# Fitting a minibinder to HypC

This site on the bacterial hydrogenase assembly protein HypC poses a problem of mixed chemistry. A helix and neighbouring strands display nonpolar side chains among glutamates, so a binder has to cover greasy surface while leaving the charges with water or a partner. Everything said here about structure and binding comes from computed predictions, not measurements.

Target sequence: MCIGFPGRVIAVDDAGATVDQDGRVRRASTLLIPDITPGDHVYVAAGTIVERIDPAEAELIRATLLAAIALEQAEAETAAGSGGLA

Starting minibinder, 66 residues: SPEEEREIRRLFEKLARAFEENRRKLGGEPGRRALKFLYEVFMSLARKRGLSEELARRVFEEFLRA

A model of the two together, with the target as the first chain:
Amino acid sequence: MCIGFPGRVIAVDDAGATVDQDGRVRRASTLLIPDITPGDHVYVAAGTIVERIDPAEAELIRATLLAAIALEQAEAETAAGSGGLA
Amino acid sequence: SPEEEREIRRLFEKLARAFEENRRKLGGEPGRRALKFLYEVFMSLARKRGLSEELARRVFEEFLRA
């Protein structure tokens, strides 16, 4: 399953877009949404911009990932306290 | 199995509760992308634990209807 991640478009040219994803700058195709412009918040999956999203939605996606990580860390700490097996 | 379904529901309840708490802090209704991301993360967590993807999908669909 290909999980994507939000980013912000920095630049667009004939070959595609340059997207910043939490400090990682990557190229992404604009084939699905050719009218992408710098400043757009986007969701990128499999190297392609698949959707334009609001900044609040981007933050919700990040917050959801952090919550999932925290959930997994809490489960791991419980297992470690019980004997180190997970 | 009943044990597997119980674990899947517990996992989802914890994740969905965190999702809703963060949604309220940010305001507004979640967009389709945020909901799809919740689904993708839930399915990933279920898979890592060796839990049935079919049951996990059904649990998520119940959430959407609520």

The binder meets HypC with its first two helices. Edits are always to the binder, and each variant is made from, and compared with, the best design so far.

## Variant 1

What do L11→G and A18→L do in the first helix?

Result: Predicted binding is far weaker, and both edits are dropped. Binder L11 and A18 only graze target L71 and A67, respectively, yet the variant cannot be placed reliably. Glycine may loosen the helix, or leucine may crowd the interface.

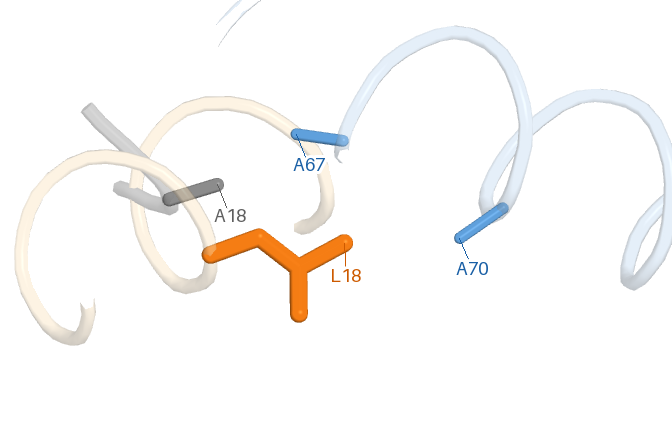
A18→L near target A67 and A70, with the old side chain gray, the new one orange and target residues blue. In every panel, a dashed line is a polar contact in that particular model; some don't hold up in repeat predictions, and the text doesn't count them.

## Variant 2

How does K14→L fare with L45→V?

Result: The pair ranks far worse and is discarded. Beforehand, binder K14 lies against target L71, and L45 against target A68 and E72; afterwards, no dependable pose emerges. Valine's shorter reach could be responsible, but so could losing the lysine.

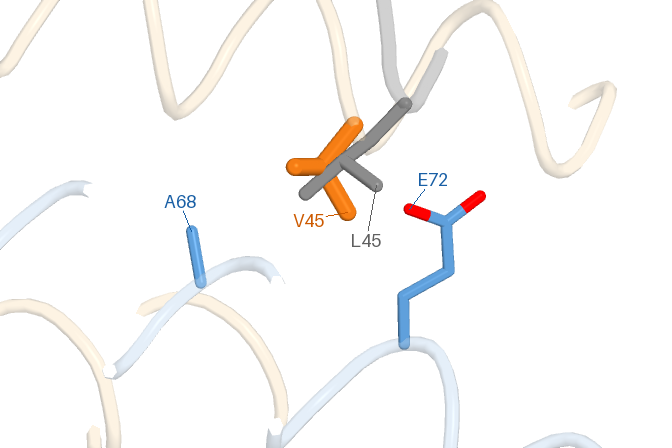
L45→V beside target A68 and E72.

## Variant 3

What follows from A18→G, L26→S and G28→I?

Result: This is a far better predicted binder, and all three edits carry forward. Position 18 trades a faint contact with target A67 for one with L60, serine gives up L26's packing against target L60, and loop residue I28 finds no steady partner.

Elsewhere, binder R33 gains packing against target E51, R49 gains a hydrogen bond to the target's L71 backbone, and N22 leaves target A63. The edited residues' own contacts do not explain the gain; the binder may settle differently.

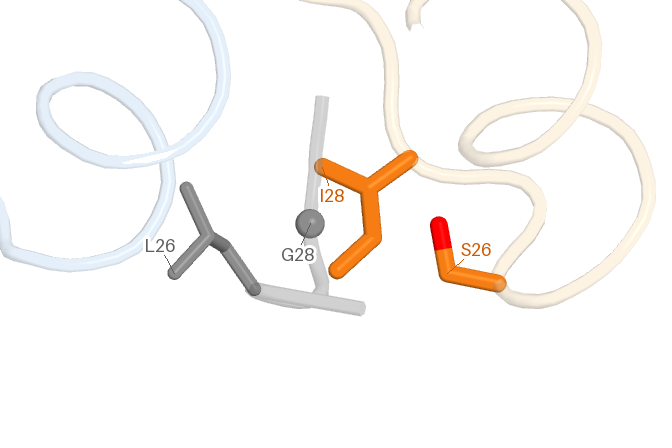
L26→S and G28→I, with the old binder laid onto the new pose and no target residue near enough to draw.

## Variant 4

What happens with F19→H and R49→M?

Result: The edits are predicted to be harmless but bring no gain and are not kept. Histidine, like phenylalanine, rests on target L60. Methionine still meets target E75 but loses arginine's salt bridge to E72 and hydrogen bond to L71, suggesting that those polar links are dispensable here.

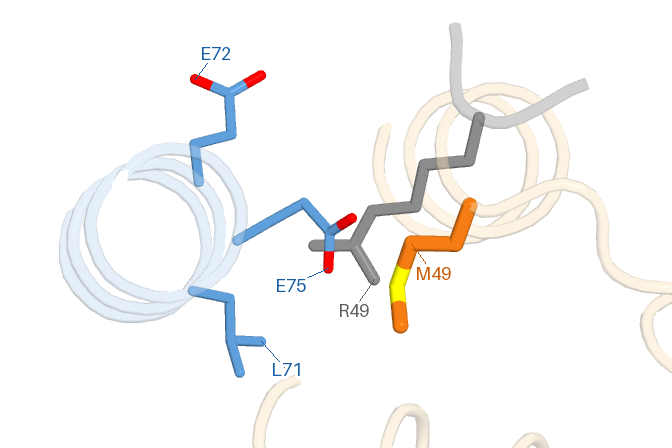
R49→M with target L71, E72 and E75.

## Variant 5

How does the second helix respond to E40→V and L45→I?

Result: The edits are predicted to impair binding severely and are set aside. Binder E40 had brushed target M1 and I3, while L45 covered target A68 and E72; the new placement is uncertain. Both replacements branch next to the backbone, which may suit this helix and its packing poorly.

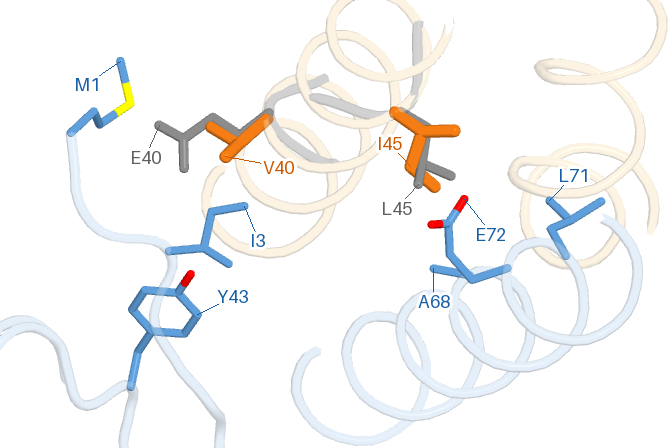
L45→I and E40→V laid onto the earlier pose, near target M1, I3, Y43, A68, L71 and E72.

## Variant 6

Where does P30→M with V41→F rank?

Result: It ranks far worse, so neither edit stays. Binder P30 and V41 lightly touch target L60 and A68, respectively, and the variant has no trustworthy pose. Proline may help shape the loop, or phenylalanine may be too large for position 41.

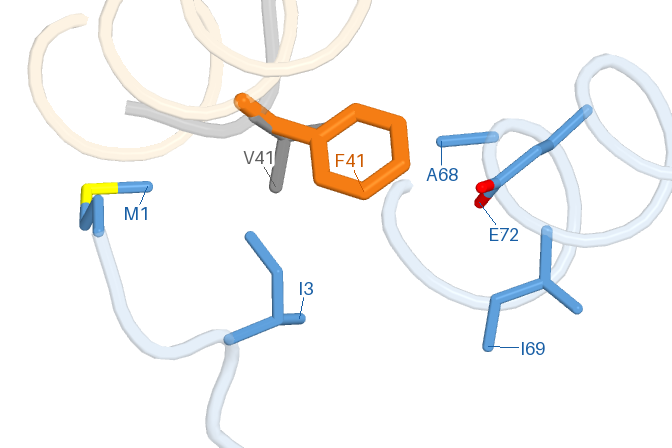
V41→F among target M1, I3, A68, I69 and E72.

## Variant 7

What is the effect of R33→H and E40→L?

Result: Predicted binding is much weaker, and the pair is rejected. Histidine retains arginine's packing against target Y43, E51 and I53 and the backbone hydrogen bond to E57, but the E51 salt bridge becomes a hydrogen bond. Binder L40 presses against target I3, which E40 only skimmed, while F37 loses target Y43. Losing the charge pairing is a plausible cause, though it is not isolated.

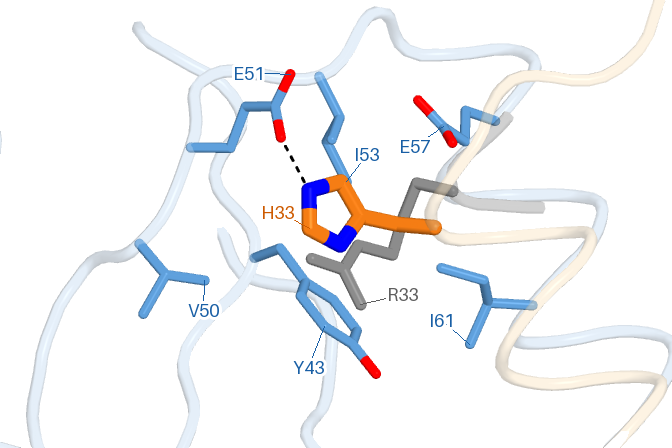
R33→H with target Y43, E51, I53 and E57.

## Variant 8

What comes of combining A34→M, F37→M and R49→D?

Result: The variant is a far poorer predicted binder and goes no further. Binder A34 had nestled against target E57 and L60, F37 had spanned target I3, Y43, I61, T64 and L65, and R49 had paired with target E72. With no reliable new pose, crowding at 34, altered packing at 37 and repulsion between aspartate and the target's glutamates all remain possible.

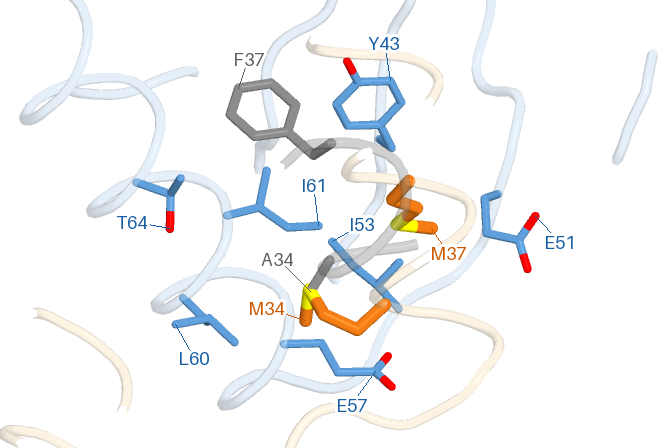
F37→M and A34→M near target Y43, E57, L60, I61 and T64.

## Variant 9

How do G18→I and K48→A affect the design?

Result: Together they are predicted to be very harmful and are not retained. Binder G18 had grazed target L60, and K48 had formed a salt bridge with target E72; the variant's docking is unresolved. As in variant 1, bulk at position 18 is a suspect, although the lysine changes too.

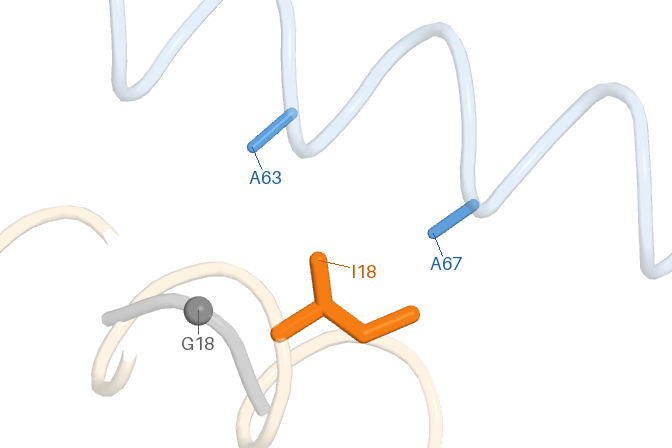
G18→I laid onto the earlier pose, beside target A63 and A67.

## Variant 10

What do F19→R, F37→L and L38→F do together?

Result: They rank far worse and are dropped. Binder F19 had covered target L60, F37 had occupied the patch around target Y43 and I61, and L38 had just reached target T64. No convincing pose remains. A charge against L60 or extra bulk at 38 could each disturb the fit.

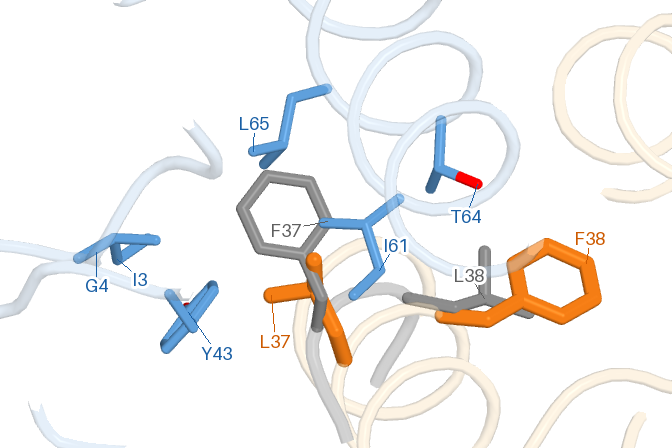
F37→L and L38→F near target I3, Y43, I61, T64 and L65.

## Variant 11

How does R33→N fare alongside E40→I?

Result: Predicted binding is far weaker, and the best design so far stands. Asparagine touches and hydrogen-bonds to target E51 and keeps the backbone bond to E57, but loses the salt bridge and the packing against Y43 and I53. Binder I40 sits more firmly on target I3 than E40 did. As in variant 7, the cost could come from removing either charged residue.

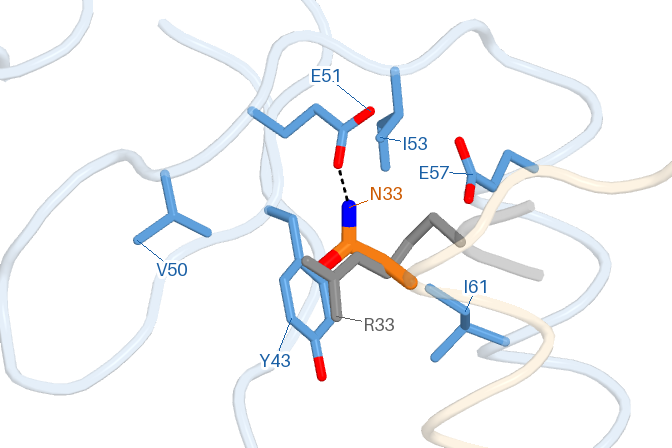
R33→N with target Y43, E51, I53 and E57.

## Variant 12

What follows from F19→R, L38→S and V41→F?

Result: This much poorer predicted binder is also set aside. The original residues meet target L60, T64 and A68, respectively, the latter two only lightly; their replacements cannot be located with confidence. R19 and F41 each appeared in an earlier poor variant, which casts suspicion on both without separating their effects.

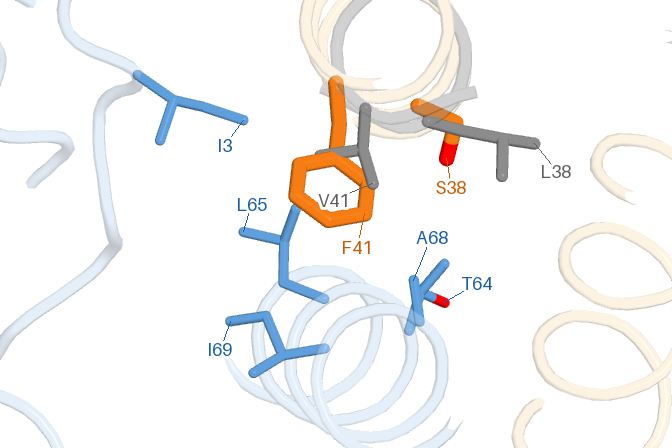
V41→F and L38→S near target I3, T64, L65, A68 and I69.

## Variant 13

What happens with F37→V and V41→A?

Result: Predicted binding is stronger, and both edits carry forward. Binder V37 keeps target Y43, I61, T64 and L65 but releases I3, which A41 now brushes along with A68. Binder L38 gains packing against target T64, and L45 against L71. Binder R49 switches its salt bridge from target E72 to E75, and R33 loses target I53. Smaller side chains may let the second helix sit more snugly.

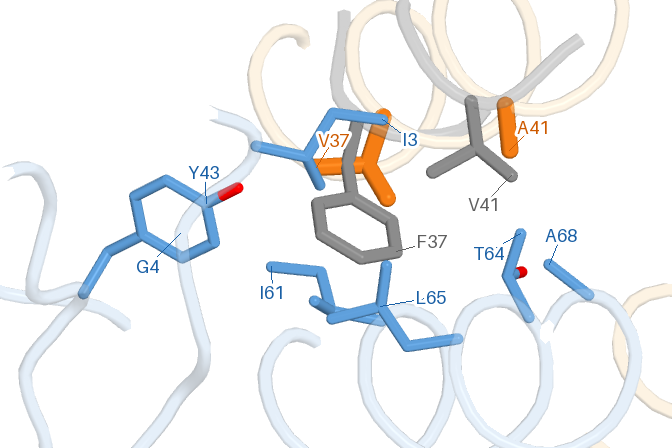
F37→V and V41→A with target I3, Y43, I61, T64, L65 and A68.

## Variant 14

What is the effect of G18→A and S26→L, which restore the starting residues?

Result: The pair is predicted to improve binding and is kept. Neither G18 nor S26 had a steady contact; now A18 grazes target A67, and L26 lies against target E59 and L60. Binder N22, R23 and I28 also gain packing against target A63, L60 and A56, respectively. Broader coverage probably helps, and it hints that I28 was the useful edit in variant 3, although the surrounding sequence has since changed.

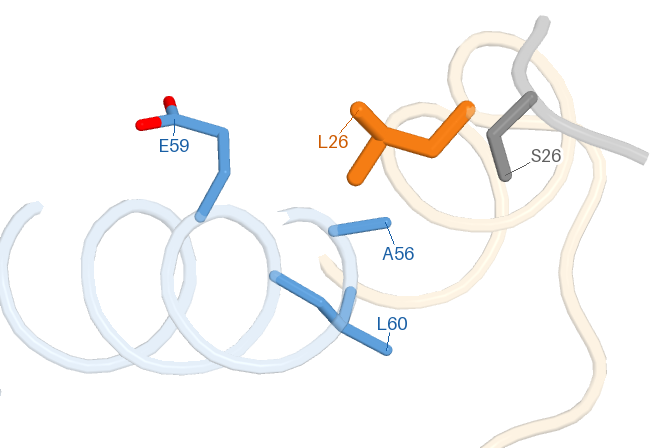
S26→L beside target A56, E59 and L60.

## Variant 15

How does the design respond to N22→P and R32→P?

Result: It ranks worse, so the prolines are left out. Position 22 still meets target A63 and position 32 still skims target E57, but binder L26 loses target L60. Proline lacks the backbone hydrogen used in helical bonding, so local distortion is a reasonable inference.

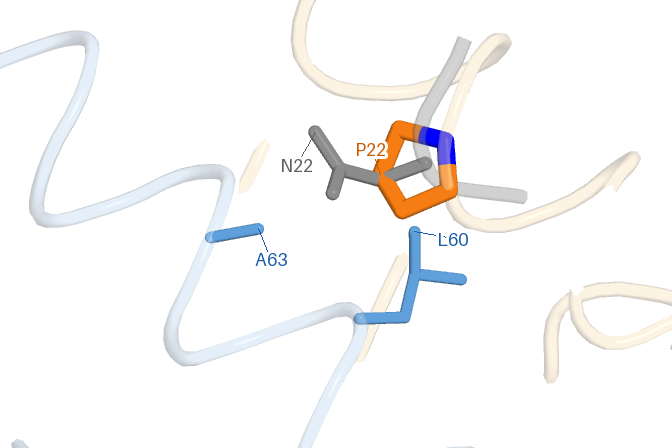
N22→P near target L60 and A63.

## Variant 16

What comes of R17→A, K48→A and L55→I?

Result: Predicted binding is about the same, and the edits are not adopted. Positions 17 and 55 have no steady target contact before or after. Alanine at 48 loses the salt bridge to target E72 and hardly reaches it. Binder L11 gains target E75, E7 comes near that like charge, and L15 loses target L71. The lysine appears dispensable, pointing to I18 as the likelier problem in variant 9.

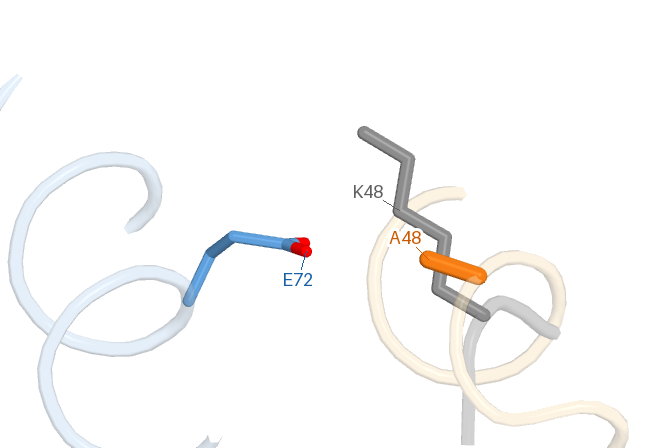
K48→A beside target E72.

## What HypC wants from a binder

The best design overall is variant 14, which ranks far better than the start and has a confidently predicted interface. Its net edits are G28→I, F37→V and V41→A.

Final sequence: SPEEEREIRRLFEKLARAFEENRRKLGIEPGRRALKVLYEAFMSLARKRGLSEELARRVFEEFLRA

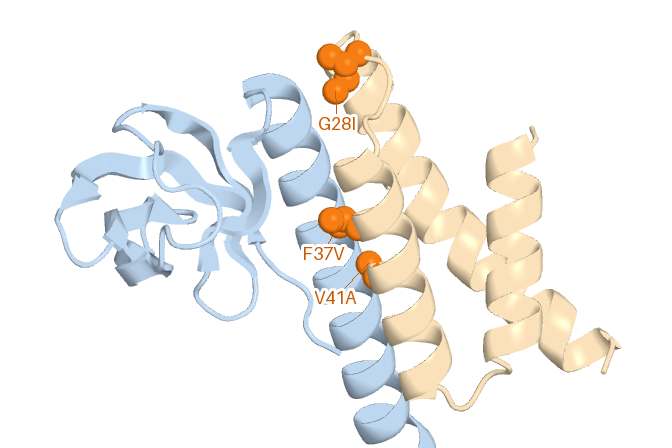
The final complex, with the target pale blue, the binder pale orange and side chains that differ from the start as orange spheres.

The predictions favor nonpolar cover along the target helix: binder F19, L26 and I28 around target L60, L38 on T64, and L15 and L45 around A68 and L71. Compact side chains suit the middle, with binder V37 against target Y43, I61 and L65, accompanied by A41, and A34 against target E57 and L60.

Among charges, they favor keeping binder R33, which pairs with target E51, together with binder E40. The salt bridges from binder K48 and R49 seem less important.

They disfavor bulk at binder positions 18 and 41, valine or isoleucine at 45, arginine at 19, and proline within the contacting helices. Each of these was tested alongside other edits, so its individual cost remains an inference.